Designing a nanobody against a Shewanella protein tyrosine phosphatase

The target is a protein tyrosine phosphatase from Shewanella, or possibly one domain of it: MKKRILFLCVGNSARSQLAEALLKHQAQDLFEVFSAGTEPEPIDERTLYVLQKNNLDTSELRSKSVNEFSGQSFDFVISLCEKSTQECQSFPLADKIIAWDYPDPRIESGTRGFEQTFRELNERIKMFVLVQSKDLND

The starting binder is a nanobody, numbered sequentially rather than by an antibody scheme: EVQLVESGGGVVQPGGSLRLSCVASRIIFSINDMAWYRQTPGNQRDWLATIFSDGDEIYADSVKGRFTVSRDNAKNTVYLQMNSLRPEDTALYYCRDRNNNYWGQGTLVTVSS

Co-folded model of the target and the binder:
């Protein structure tokens, strides 16, 4: 049975969308992967750009409220920003809550912040997958 | 009050070209990031291209290589050059001021098969 992962940030327009796409790409055979926001906003087109540039599928992305997952349980809830980290500490149906705080890439104009966040998340998610794969085999 | 006025839409045969214009008023245009979107009935607006204030451009994969965004800050105008048009490019085309989240009324492009 696949572990259920929820990536959380405020807007679900940038960081959590990047993380969802990356984990799906790397390990969707091991995980059911979701993302949501506490104050959802339209997907930033720089998210679409960075994913497409790296040959990741963007056709099914949408911005979602965390409330859509009310009453659902997750093996991991991974918060990607300081504000959502504080809010997700009280998420009642998560087995484990992890904070991977990243700066909001939307603050700067252009794509540079999004590209850096993509690279950093890609490496962090590789390590997460490696650890979880060993745990599953053990 | 900010106004964005799109123009240049029309009817064109598949394989043809059109150039859209969007004239902005009452903003400091040279510091704004500008974008183009399109919409078909019953669907959300699809992002096509963004041109940043520093001149950098990004494109959606669906239009990359066929569409080119550009700007003329002296005329407060952003352009969308559309080449190799296909019937699926038929839509209402909008420009957007990303910094202030303003939208124009749109200009219709019809690619007749």

Every structure and outcome here is a computer prediction, with nothing measured in the lab.

What does R98->Y, in the binder's CDR3, do to the starting design? The variant scores below it. R98 forms salt bridges with the target's D44 and E45 and lies against E45, although it also sits near the like charge of the target's R46. With tyrosine there, the model cannot place the binder reliably. The likely reason is that a neutral ring cannot replace a positive charge beside acidic side chains. The starting design remains the incumbent, the best design so far.

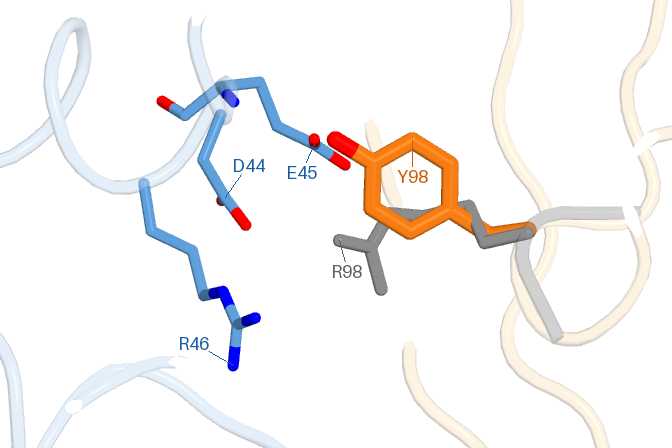
R98->Y laid onto the earlier pose near the target's D44, E45 and R46, with the old side chain in gray, the new one in orange and target residues in blue. Dashes in these pictures mark polar contacts in a single prediction; only those that persist from model to model count as bonds in the text.

How does the binder fare with I31->R/T50->N, in CDR1 and CDR2? It is predicted to bind far more tightly. Position 31 has no consistent contact with the target as either isoleucine or arginine. At position 50, threonine already hydrogen-bonds to the target's E45, and asparagine keeps that bond while also resting against the glutamate. Elsewhere in the binder, Y37 gains a hydrogen bond to E45 and R96 gains a salt bridge with it. A fuller set of polar partners around this carboxylate plausibly explains the gain, but neither mutation is tested alone, so neither can take the credit. Both are carried forward in the new incumbent.

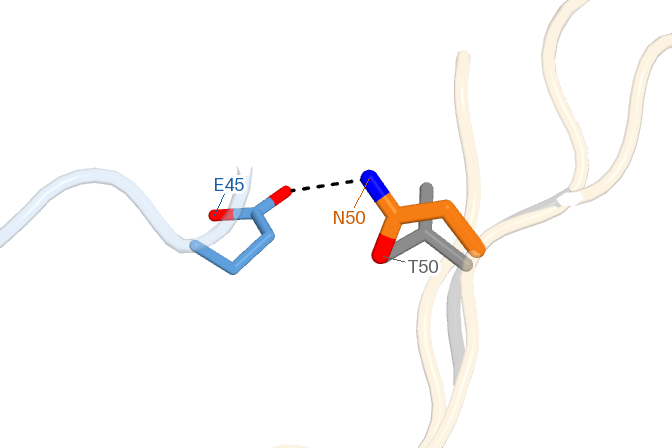
T50->N beside the target's E45.

What happens when R98->Y is made on this new background? Computed binding goes down sharply. In the incumbent, R98 still pairs with the target's D44 and E45, and the tyrosine variant again has no dependable docking position. The additional partners around E45 apparently cannot stand in for this arginine, so R98 stays.

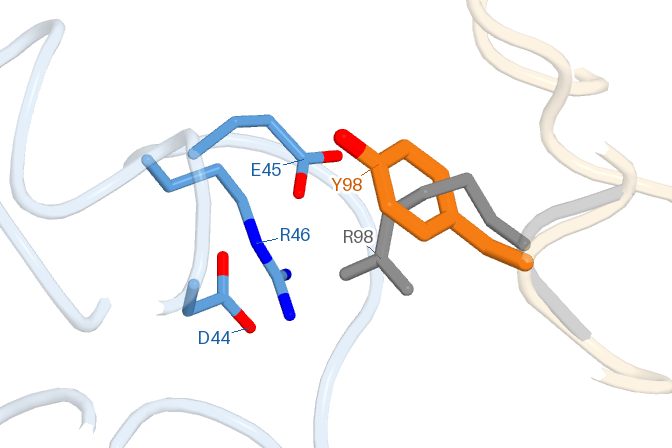
R98->Y laid onto the earlier pose, with the target's D44, E45 and R46.

Where does Y59->S, in CDR2, leave the design? It is far inferior by the score, and the incumbent is kept. The binder's Y59 only grazes the target's Y49, yet with serine the placement of the whole binder becomes uncertain. So faint a contact does not explain the size of the drop. One possibility is that the aromatic ring supports the nanobody's own structure next to its binding surface.

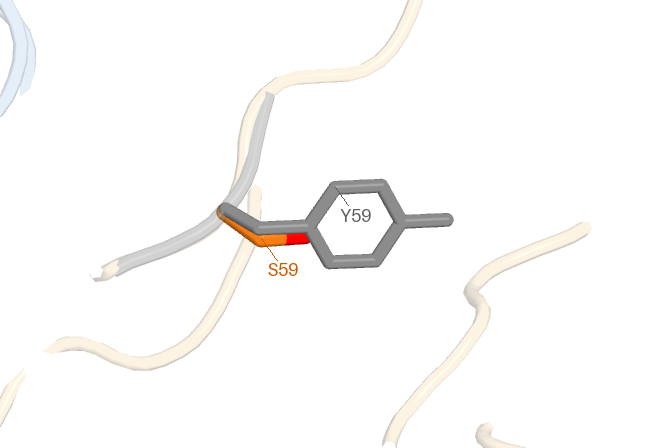
Y59->S laid onto the earlier pose, with no target residue near enough to be drawn.

What is the effect of R98->G, which removes that CDR3 side chain altogether? The variant scores below the incumbent and is set aside. Glycine makes no lasting contact with the target, so the salt bridges to D44 and E45 are gone. The binder's N50 also loses its hydrogen bond to E45, while its Y37 comes to lie against that residue. Since both a large ring and the smallest residue fall short of arginine, the missing charge looks like the shared cause. Tyrosine's bulk may account for its steeper fall on the same background.

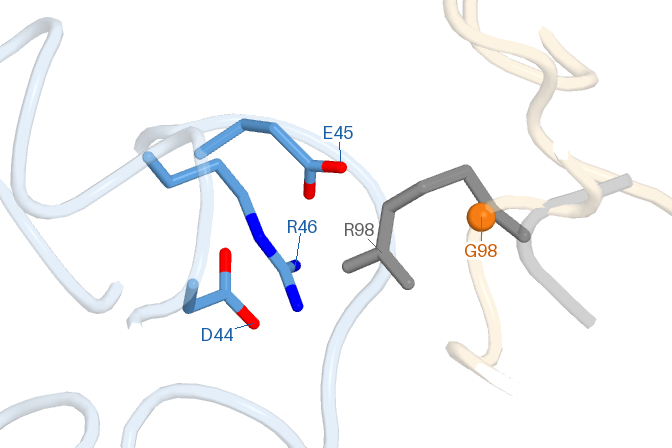
R98->G near the target's D44, E45 and R46.

How does N50->H/R96->K, in CDR2 and CDR3, compare with the incumbent? It is predicted to bind much more weakly. Both original residues engage the target's E45, N50 through a hydrogen bond and close contact and R96 through a salt bridge. After the swap, no trustworthy arrangement of the complex emerges. Lysine keeps the charge but lacks arginine's flat, multi-donor tip, and histidine is bulkier and more rigid than asparagine. Either could upset the fit around E45, and this step cannot separate them. Neither is kept.

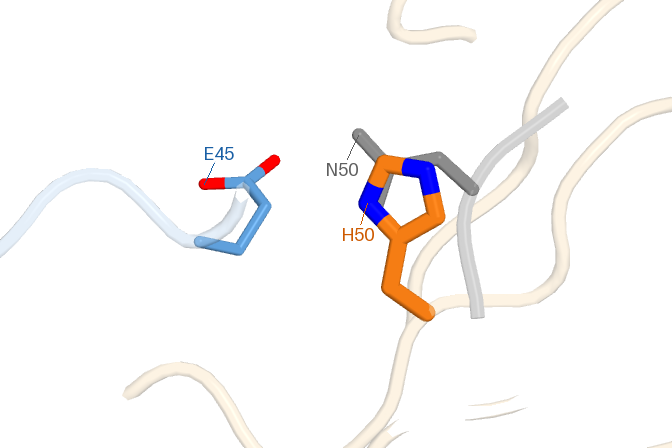
N50->H beside the target's E45.

What comes of I58->A/R98->N, also in CDR2 and CDR3? Computed binding falls a long way, leaving the incumbent in place. The binder's I58 sits against the target's Y49 and T111, and R98 supplies the salt bridges to D44 and E45. The variant cannot be docked with any certainty. Alanine offers much less nonpolar surface than isoleucine, and asparagine is short and uncharged, so two separate parts of the interface probably weaken together.

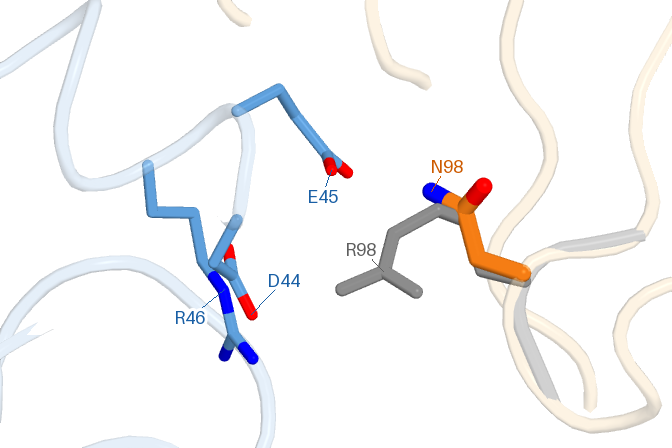
R98->N laid onto the earlier pose, with the target's D44, E45 and R46.

What does the score make of D33->Y/I58->P, in CDR1 and CDR2? This pair is far inferior and is dropped. The binder's D33 hydrogen-bonds to S109 in a target loop, while I58 covers the target's Y49 and T111. With both replaced, the model settles on no reliable binding mode. Tyrosine puts a large ring where a small acid was, and proline restricts the backbone and removes its amide hydrogen. Either is a plausible source of the loss.

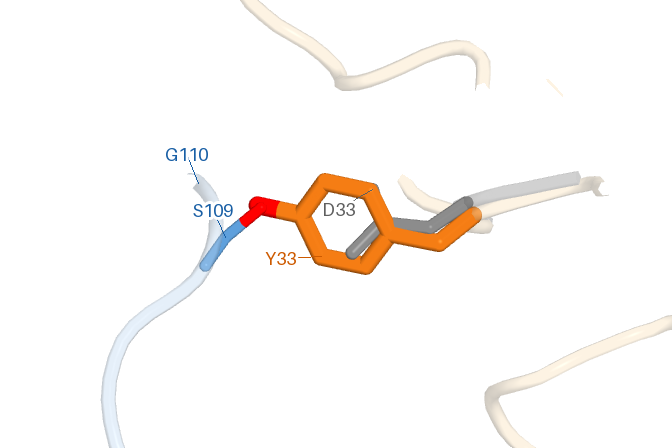
D33->Y laid onto the earlier pose near the target's S109 and G110.

What about D33->E/I58->V at the same two positions? This variant also scores far below the incumbent, which stands. The model can no longer position the binder dependably, so neither D33's hydrogen bond to the target's S109 nor I58's contact with Y49 and T111 has a clear counterpart. Glutamate keeps the charge and adds one carbon, and valine stays branched and nonpolar with one carbon fewer. This suggests that exact side-chain length matters at one or both sites.

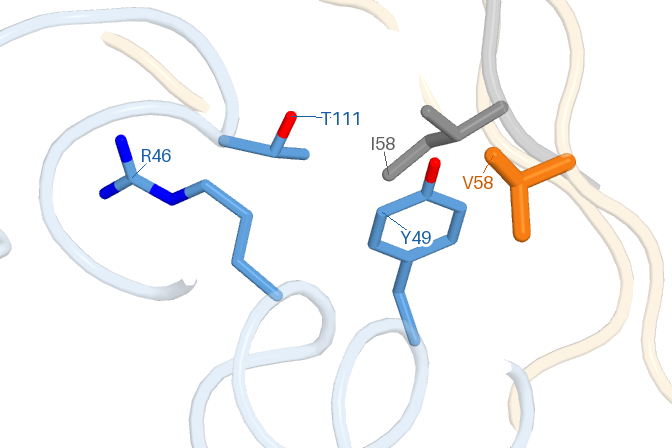
I58->V with the target's R46, Y49 and T111.

What follows from D56->N, in CDR2? The design is predicted to bind more tightly. Aspartate has no stable contact with the target, whereas asparagine hydrogen-bonds to the target's Y49 and T111 and leans on Y49. The amide is about the same size as the carboxylate, but it can donate hydrogen bonds and carries no charge, which may suit a site near the target's E115.

The binder also shifts its position. Its R31 gains a backbone hydrogen bond to the target's S109, and its D33 trades a hydrogen bond to S109 for close contact with that residue and a salt bridge with the target's R46. The binder's W47 loses contact with Y49, and its N50 loses the hydrogen bond to E45. The gain may therefore reflect the whole rearrangement. This variant becomes the incumbent.

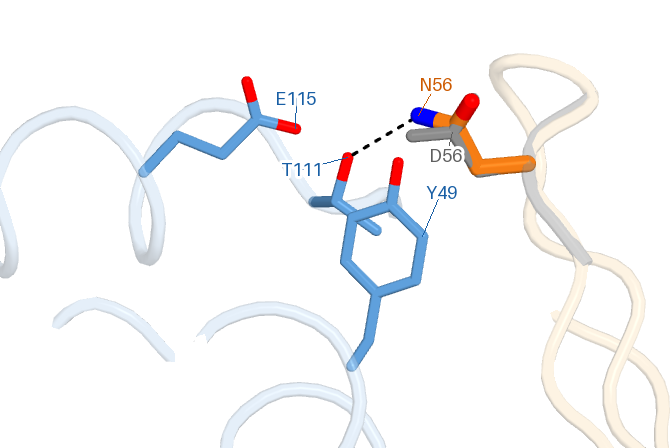
D56->N, with the old binder laid onto the new pose, near the target's Y49, T111 and E115.

How does the new incumbent respond to D33->I, in CDR1? Computed binding goes down steeply, so D33 is retained. The aspartate now forms a salt bridge with the target's R46, nestles against S109 and hydrogen-bonds to the backbone of G110. Isoleucine's side chain can supply neither the charge nor the hydrogen bond, and the complex loses any well-defined arrangement. Because this mutation comes alone, it shows directly that the prediction depends on position 33, probably through these polar contacts.

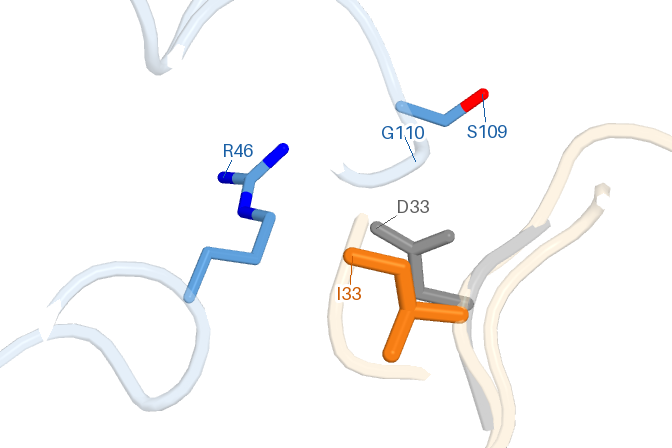
D33->I laid onto the earlier pose, with the target's R46, S109 and G110.

What results from D33->T/N56->Y, in CDR1 and CDR2? The variant scores far below the incumbent and is discarded. D33 gives up the target's R46, S109 and G110, and N56 gives up Y49 and T111. The binder docks in a different way, with T33 against the target's P103 and Y56 against its R124. Threonine has no charge to offer R46, and tyrosine may be too large for the asparagine's niche. The new contacts belong to a different binding mode and evidently do not make up for those lost.

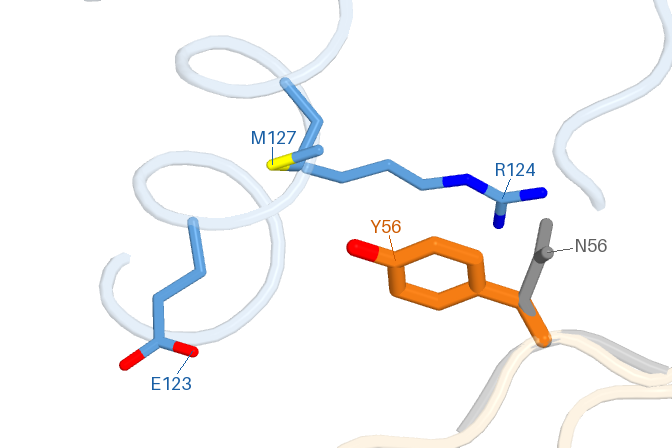
N56->Y, with the old binder laid onto the new pose, near the target's E123, R124 and M127.

How does N50->Q/R98->F, in CDR2 and CDR3, turn out? It is predicted to bind far more weakly, and the incumbent is unchanged. N50 rests against the target's E45 and R98 forms a salt bridge with it, but the variant has no convincing placement. Phenylalanine removes the positive charge, as every other replacement of R98 does, and the longer glutamine may crowd E45. Their separate shares of the loss are unknown.

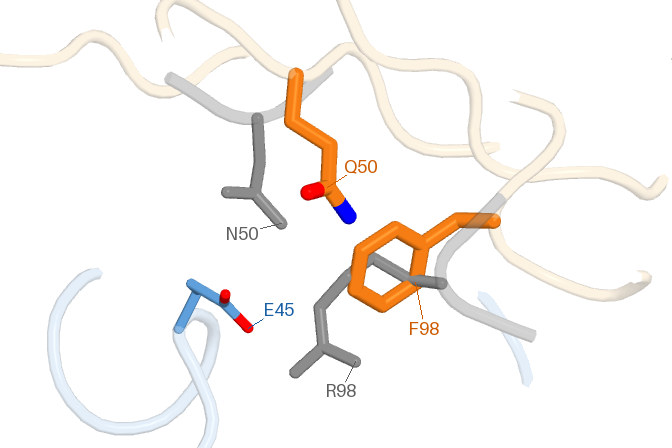
N50->Q/R98->F around the target's E45.

What does N32->V/N99->T, in CDR1 and CDR3, do? This variant is superior by the score. N32 has no regular contact with the target, and V32 just brushes the target's S109. Position 99 skims S109 as either asparagine or threonine. These contacts are too light to explain the gain. Both new residues branch close to the backbone and might steady their loops, but that is conjecture, and neither is tested alone. Both pass into the new incumbent.

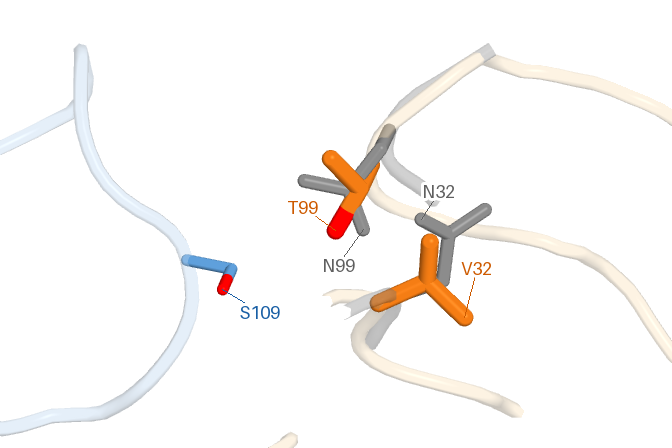
N32->V/N99->T near the target's S109.

What is the outcome of R31->T/E57->I, in CDR1 and CDR2? Computed binding goes down, and both mutations are left behind. Position 31 keeps its hydrogen bond to the target's S109, as expected for a bond made through the binder's backbone. Position 57 makes only glancing contact with the target's Y49 before and after. The contacts thus leave the loss unexplained, though the removal of two charged side chains could matter indirectly.

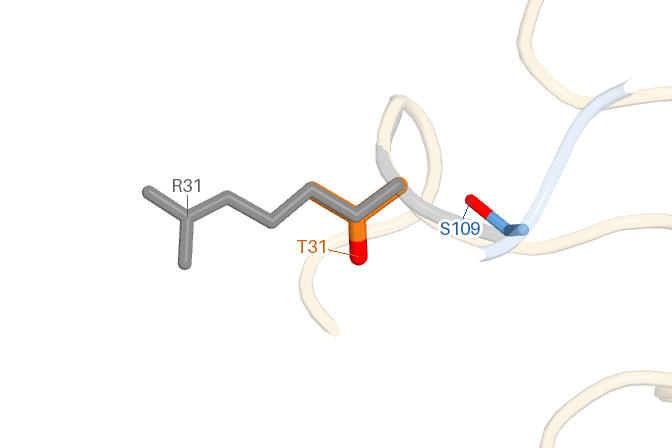
R31->T beside the target's S109.

The best design overall carries I31->R/N32->V/T50->N/D56->N/N99->T. It scores far above the starting design, and its interface is predicted with confidence. Its sequence is: EVQLVESGGGVVQPGGSLRLSCVASRIIFSRVDMAWYRQTPGNQRDWLANIFSDGNEIYADSVKGRFTVSRDNAKNTVYLQMNSLRPEDTALYYCRDRTNNYWGQGTLVTVSS

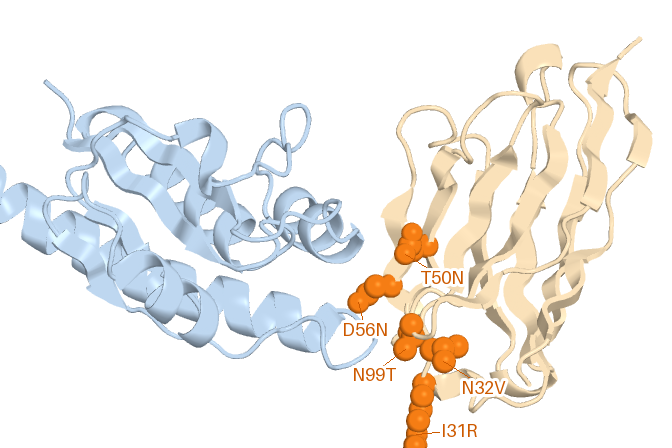
The whole final complex, with the target in pale blue, the binder in pale orange and the side chains that differ from the start as orange spheres.

The predictions favor a binder that meets the target's helical E45 with arginine at position 98, asparagine at 50 and the framework's W47, which also covers the target's L48. Next door, the target's R46 and its S109 and G110 loop favor a short acid, aspartate, at binder position 33. The binder's S53, D54 and the backbone of R31 add hydrogen bonds along the target's stretch from S109 to T111. The target's Y49 and T111 favor a small neutral amide at binder position 56, with the ring of F52 against both and the nonpolar I58 over L48 and Y49.

The predictions argue against removing the charge at binder position 98, putting a nonpolar residue at 33, returning to an acid at 56, or trimming Y59 to serine despite its faint contact. Larger residues at 50 and 56, lysine at 96 and smaller residues or proline at 58 also look unfavorable, though the evidence for each comes only from paired mutations.